# Shaping a minibinder against MsrA

Our target was peptide methionine sulfoxide reductase MsrA: MFFRRQPPEHKMRLPSADEALPGRDTPIATSTLHAVLNTRIQPPFPEGMQQIVFGMGCFWGAERRFWQQPGIFTTAVGYCGGLTPNPTYEEVCSGLTGHNEVVLVVFDPEQTSLESLFRVFWESHDPTQGMQQGNDAGTQYRSGIYVSNMHQRTLAEVSKANYANALQDAGLDPITTEILPADAFYYAEDYHQQYLHKNPNGYCGLGGTGVRLPG

We started from this minibinder: RLSPAEELREALAELEAFFRRNRGSSGSRSRSATEVAESFARNFSRYYPGDREPRPFALDQVRSWLRR

Predicted complex (target, then binder):
């Protein structure tokens, strides 16, 4: 008889610094060219571009949602919000890095806006699910916004408040999204970059709450 | 590109509009407005360390908007 006490609980909480994997000093190798946009996915980026990082569940579908938007120079998938430097995908999935699966979004503020990007973010996933997204359970699937300056931080917080109010009006749960500095973004393996373009039959089941961001 | 001072002005403009729309609210809307103000205060020194002139008035301004 196989005993099964419960789901992998240690993967449902963030690790302490003592639990975190050591990682490495060398970045994980990945491509330099976006397979859809034909732009660089690594710095340097053209003058005037801004960056923001989003976690909203499986980063395959999340990346596609953003590269399809107007005004996007490039996207890349990676890891952010945790402790372990230069983690591998396997390490992130262990729950011992603290990292989120995320999308780097590099955009032209003359062609799009933070408000537009936050609309994509809030409306494309369920931000009320804590350490999961849909059927994907684990801290790497948590909802998060990782910001580079005070303007991004402020608009993220305002948009979160607005969306939380809209969810409340619809009888839905409170938002669990974290808003943190984008201190380090670690590129994921080349295999993951633009995955749904490279693998047309691939799956990443992102879906929103059906509630629109006001405004 | 915005300078740090311009970023603060843009942030304050967004906050003023937000608090204006939420003036007189209660329940979850009041809690959301309070959290926005508290988050601004908690994170201000990270983005404006040691800058005293705009920082004191900016924090007082946000508190004033929240109380209306």
């Amino acid at each position: 008889m196989f005993f099964r006490r419960q789901p992998p609980e240690h993967k449902m909480r963030l690790p302490s610094a003592d639990e975190a994997l050591p990682g490495r000093d060398t970045p994980i190798a990945t491509s330099t060219l976006h397979a859809v946009l034909n732009t660089r996915i690594q710095p340097p980026f053209p003058e005037g571009m801004q960056q923001i990082v989003f976690g909203m569940g499986c980063f395959w579908g999340a990346e596609r949602r953003f590269w399809q938007q107007p005004g996007i120079f490039t996207t890349a998938v990676g890891y952010c919000g945790g402790l372990t430097p230069n983690p591998t995908y396997e390490e992130v999935c262990s729950g011992l890095t603290g990292h989120n699966e995320v999308v780097l979004v590099v955009f032209d503020p003359e062609q799009t806006s933070l408000e537009s990007l936050f609309r994509v973010f809030w409306e494309s996933h369920d931000p009320t699910q804590g350490m999961q997204q849909g059927n994907d359970a684990g801290t790497q699937y948590r909802s998060g916004i990782y910001v580079s300056n005070m303007h991004q931080r402020t608009l993220a917080e305002v948009s979160k408040a607005n969306y939380a109010n809209a969810l409340q009006d619809a009888g839905l749960d409170p938002i669990t999204t974290e808003i943190l500095p984008a201190d380090a973004f670690y590129y994921a393996e080349d295999y993951h970059q633009q995955y749904l373009h490279k693998n047309p039959n691939g799956y990443c089941g992102l879906g929103g709450t059906g509630v629109r961001l006001p405004g | 590109r915005l300078s740090p001072a311009e970023e603060l002005r843009e942030a304050l403009a967004e906050l003023e509009a937000f608090f204006r729309r939420n003036r007189g609210s209660s329940g979850s809307r009041s809690r959301s407005a309070t959290e926005v103000a508290e988050s601004f205060a908690r994170n201000f020194s990270r983005y404006y360390p040691g800058d005293r002139e705009p920082r004191p008035f900016a924090l007082d301004q946000v508190r004033s908007w929240l109380r209306r």

Every structure and every effect on binding described here was predicted by computer, not measured.

## The binder's second helix

We began with the binder mutation E35->R, which was predicted to impair binding severely. E35 had no lasting contact with the target, yet with arginine there the binder could not be placed reliably. The charge reversal may have mattered, but the contacts offered no explanation.

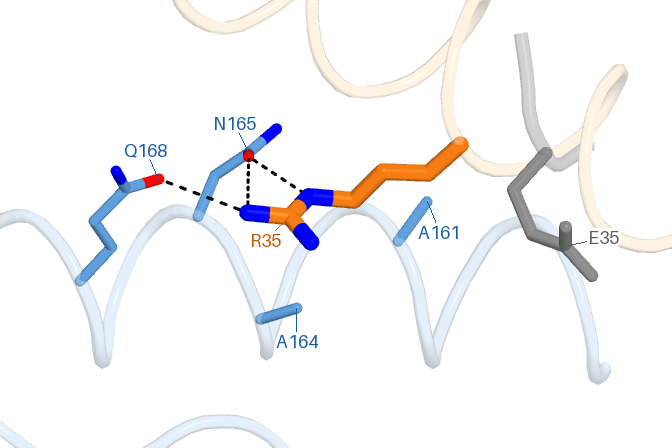
Binder E35->R near target A161, A164, N165 and Q168, with the old side chain gray, the new one orange and target residues blue. Only one of the repeated predictions is pictured each time, with dashes for its possible hydrogen bonds; the text counts only contacts that most of the models share.

S39->I came out far behind the parent in the prediction. The serine had rested against target E157 and hydrogen-bonded to it, while the variant had no convincing binding mode. Isoleucine is bulkier and has no hydroxyl to offer a carboxylate.

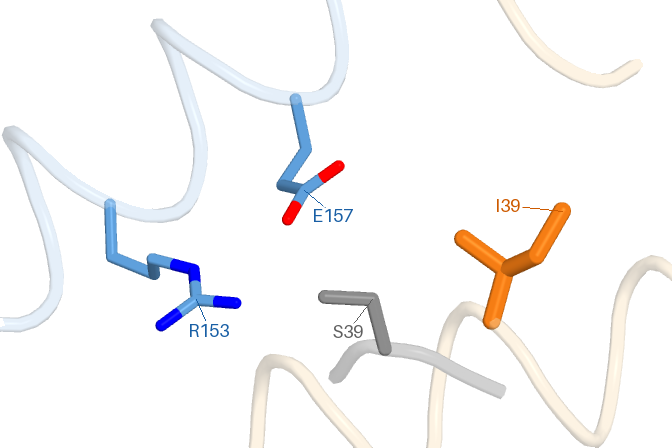
Binder S39->I, overlaid on the parent's pose, beside target R153 and E157.

S39->L was computed to be strongly unfavorable, again leaving the binder's placement uncertain. Since both hydrophobic shapes fared badly, the spot facing target E157 probably called for something small and polar.

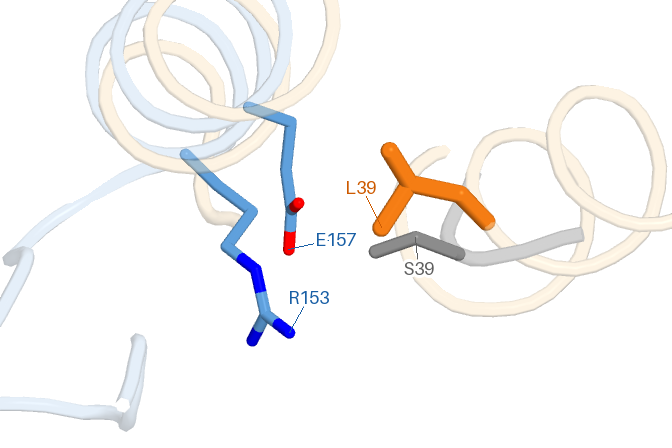
Binder S39->L, overlaid on the parent's pose, with target R153 and E157.

## Around target M150 and H151

The next variant combined R1->N, at the binder's N-terminus, with A11->F in its first helix, and was far inferior by the score. R1 had only grazed target G48 and M49, whereas A11 had sat against target T154. No dependable complex emerged. A phenyl ring may have been too large for the alanine's space, though the mutations were not tested separately.

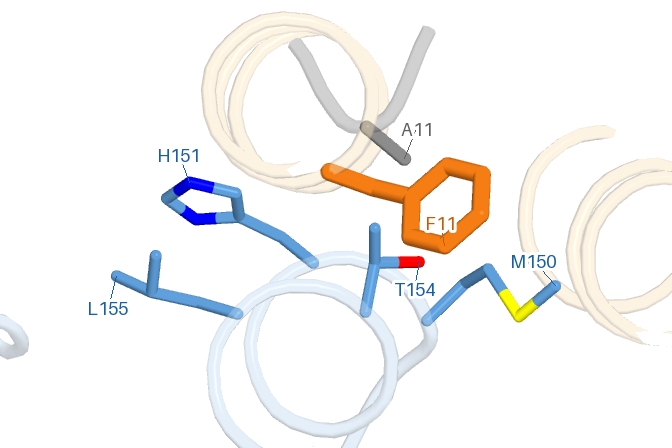
Binder A11->F, superimposed on the parent's pose, among target M150, H151, T154 and L155.

E7->D with A33->M was predicted to improve binding, and this variant became the parent. In the first helix, E7 had simply leaned on target N149. D7 lay against N149 and M150 and hydrogen-bonded to the target backbone at M150 and H151. Those residues began a helix, where exposed backbone amides suit a short acidic side chain. Binder E14 also gained a hydrogen bond to target H151, and binder N43 packed against target R153. Position 33 made no stable contact before or after, so the aspartate was the likelier contributor, although it was not isolated.

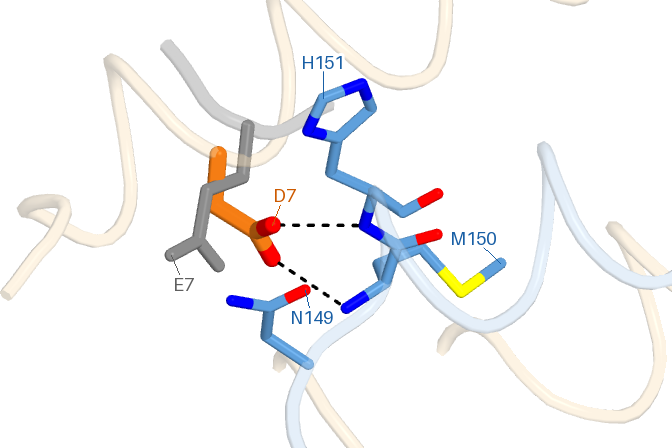
Binder E7->D beside target N149, M150 and H151.

Together, R1->H, D7->E and L15->W were computed to be highly unfavorable. The binder no longer had a well-defined position. Restoring glutamate may have cost D7's backbone hydrogen bonds, and tryptophan may have crowded target T154, where L15 had rested. R1 had been marginal to the interface, but the effects could not be separated.

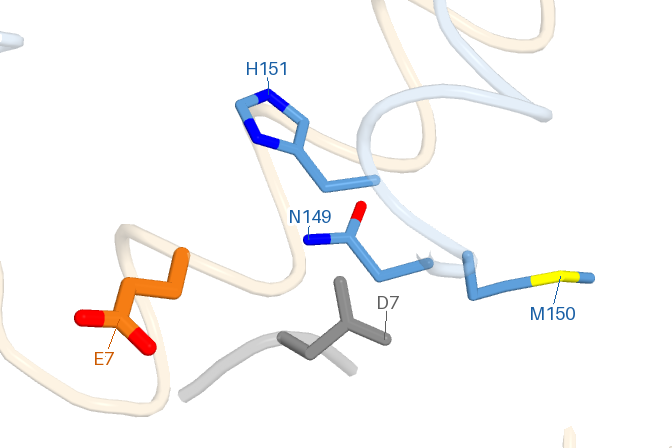
Binder D7->E, laid over the parent's pose, with target N149, M150 and H151.

F40->L, in the second helix, was predicted to impair binding greatly. The ring had lain against target M150, and with leucine no trustworthy arrangement was found. Methionine packs well against aromatic faces, so hydrophobicity alone was apparently not enough.

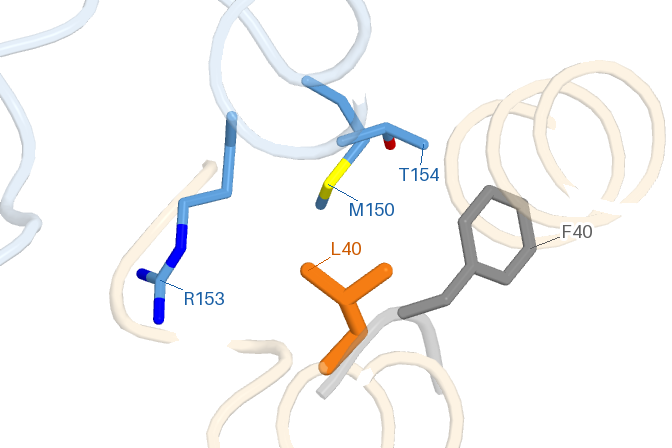
Binder F40->L near target M150, R153 and T154.

Y47->K fell far behind in the prediction. This second-helix tyrosine had covered target N149 and M150, while lysine merely brushed target P181. Other contacts went too, including binder F18 with target N162 and binder N43 with target M150. A flexible, charged chain was probably a poor substitute for the ring's broad surface.

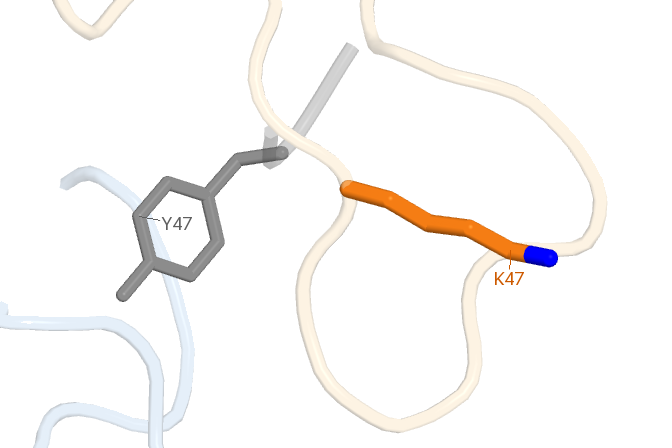
Binder Y47->K, with the parent laid onto the variant's pose and no target residue near enough to draw.

In the adjoining loop, Y48->E proved much inferior by the score. Y48 had also touched target M150, and the variant could not be positioned with confidence. Putting a charge beside that nonpolar side chain was plausibly costly.

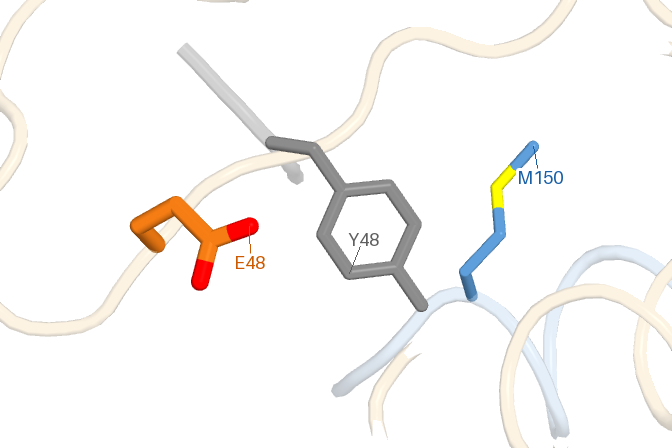
Binder Y48->E, overlaid on the parent's pose, next to target M150.

## Along the target helix

E14->V came out ahead in the prediction and was carried forward. The glutamate, in the first helix, had hydrogen-bonded to target H151 and touched H151 and L155. Valine instead nestled against target T154, L155 and V158, and binder F44 picked up contact with target M150. That largely nonpolar stretch seemed to reward a compact hydrophobic group more than a hydrogen bond.

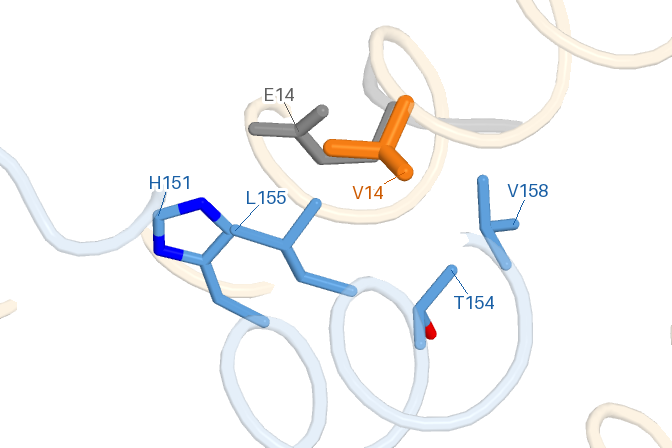
Binder E14->V among target H151, T154, L155 and V158.

The combination of S32->Q, F44->L and W65->L was computed to be favorable and became the new parent. In the second helix, S32 had scarcely reached target A161 and N165. The longer glutamine packed against A161 and hydrogen-bonded to its backbone and to N165. L44 kept the contact with target M150, and position 65, in the third helix, had no steady partner on the target either way. Binder L8 and F40 gained contact with target M150 and T154 respectively, while some contacts lapsed, including binder S28's hydrogen bond to target Q168. Glutamine's reach was a tempting explanation, but the gain belonged to the set.

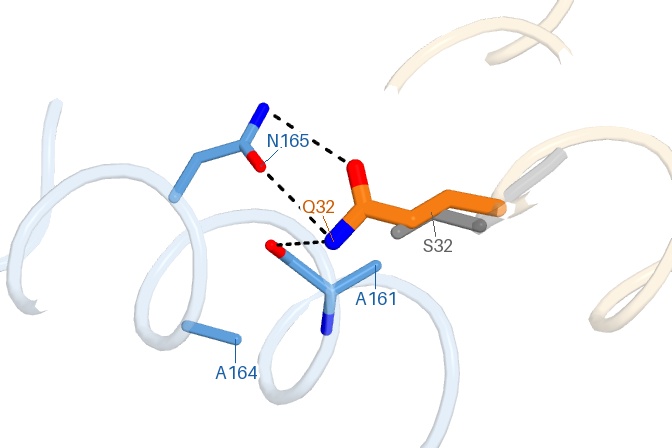
Binder S32->Q beside target A161, A164 and N165.

A11->V with F40->Y was predicted to impair binding sharply. A11, which by now rested on target M150, gave way to a valine that also touched H151 and T154. Y40 kept target M150 but lost T154. Although some contacts formed elsewhere, binder D7 lost its packing on target N149 and M150 and its hydrogen bond to the M150 backbone. Added bulk at either position could have shifted the binder.

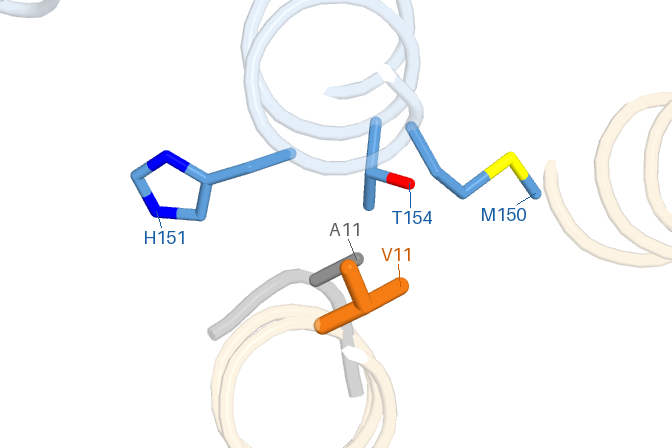
Binder A11->V with target M150, H151 and T154.

A variant carrying L2->R, E16->R and F18->A was inferior by the score. Near the N-terminus, R2 turned a glancing contact into a hydrogen bond with target H151, while position 16 stayed uninvolved. A18 still touched target V158, as the ring had, but binder V14 lost V158, binder L8 lost target M150, and binder Q32 lost its bond to the target A161 backbone. The large first-helix ring may have supported the surrounding fit.

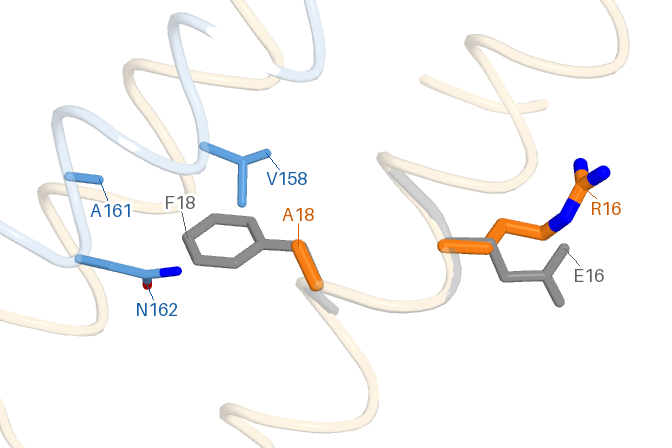
Binder F18->A and E16->R, with target V158, A161 and N162.

E10->L with P54->V came out about level in the prediction, so the parent stayed. Leucine lay against target H151 as glutamate had, and loop position 54 held no contact in either form. Binder F18 gained contact with target N162, and binder R29 a salt bridge to target D169, without evident benefit. The charge at position 10 appeared dispensable.

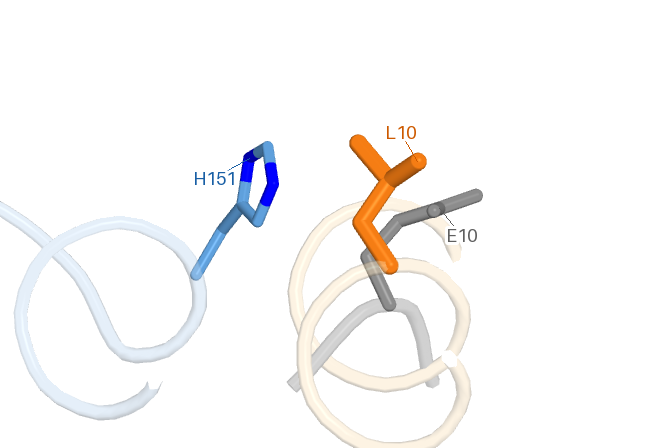
Binder E10->L next to target H151.

L15->Y, S39->N and F40->N together were computed to be very unfavorable. In the parent, L15 had skimmed target T154, S39 had hydrogen-bonded to target E157, and F40 had covered target M150 and T154. The variant found no reliable placement. That fitted the earlier sensitivity of positions 39 and 40, without singling out a cause.

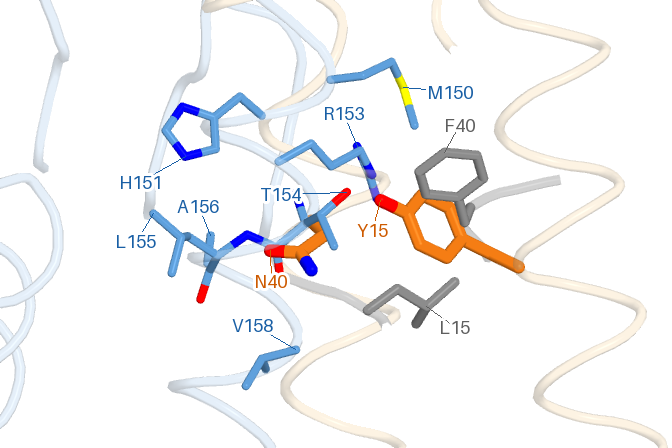
Binder F40->N and L15->Y, superimposed on the parent's pose, near target residues including M150, T154 and V158.

Q32->A, R46->V and Y48->F were predicted to leave binding about unchanged and were not kept. Alanine gave up the hydrogen bonds to target A161 and N165, valine let go of target P181, and F48 still met target M150. New links from binder S28 to target Q168 and binder R29 to target D169 may have compensated. Q32 thus looked replaceable, as did the hydroxyl of Y48.

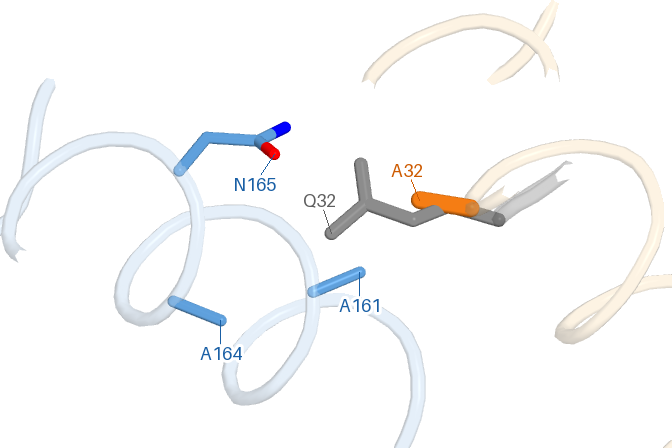
Binder Q32->A beside target A161, A164 and N165.

On its own, A11->V came out far behind in the prediction. Valine again reached beyond target M150 to H151 and T154, and binder D7 again lost its packing and its hydrogen bond to the M150 backbone. This mutation was therefore enough to do the damage without F40->Y, probably by wedging the first helix away from the target.

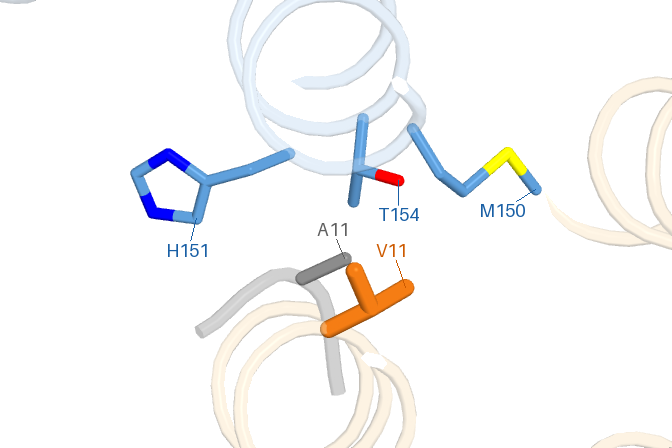
Binder A11->V among target M150, H151 and T154.

## The whole interface

The best design carried E7->D, E14->V, S32->Q, A33->M, F44->L and W65->L. It was far superior to the start by the score, and its interface was predicted with confidence.

Its sequence was: RLSPAEDLREALAVLEAFFRRNRGSSGSRSRQMTEVAESFARNLSRYYPGDREPRPFALDQVRSLLRR

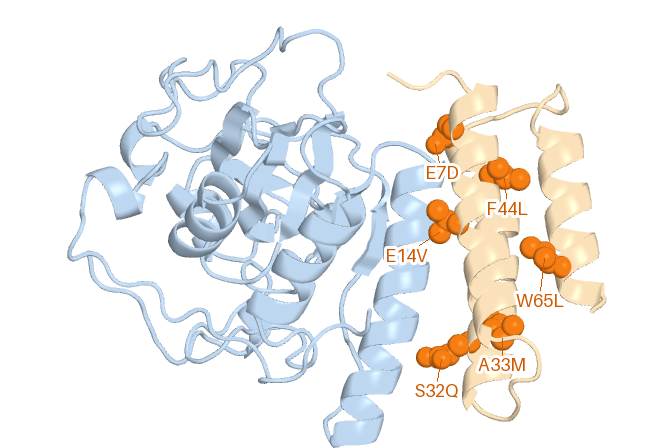
The final complex, with the target pale blue, the binder pale orange and side chains that differ from the start as orange spheres.

So what did this target want? The predictions favored a nonpolar cradle for target M150, built from binder L8, A11, F40, L44, Y47 and Y48. Within it they preferred tiny alanine at 11, phenylalanine at 40 and aromatic rings at 47 and 48, while accepting leucine at 44. Around it they favored a short aspartate at binder position 7 for the start of the target helix, a compact hydrophobe at 14 for target T154, L155 and V158, a small hydrogen-bonding serine at 39 for target E157, and probably a large ring at 18. Binder positions 10, 32 and 46 appeared more forgiving.

The predictions argued against extra bulk at 11 or 39, charges in place of the rings at 47 and 48, leucine at 40 and arginine at 35. Added contacts were a poor trade when they disturbed the fit around target M150.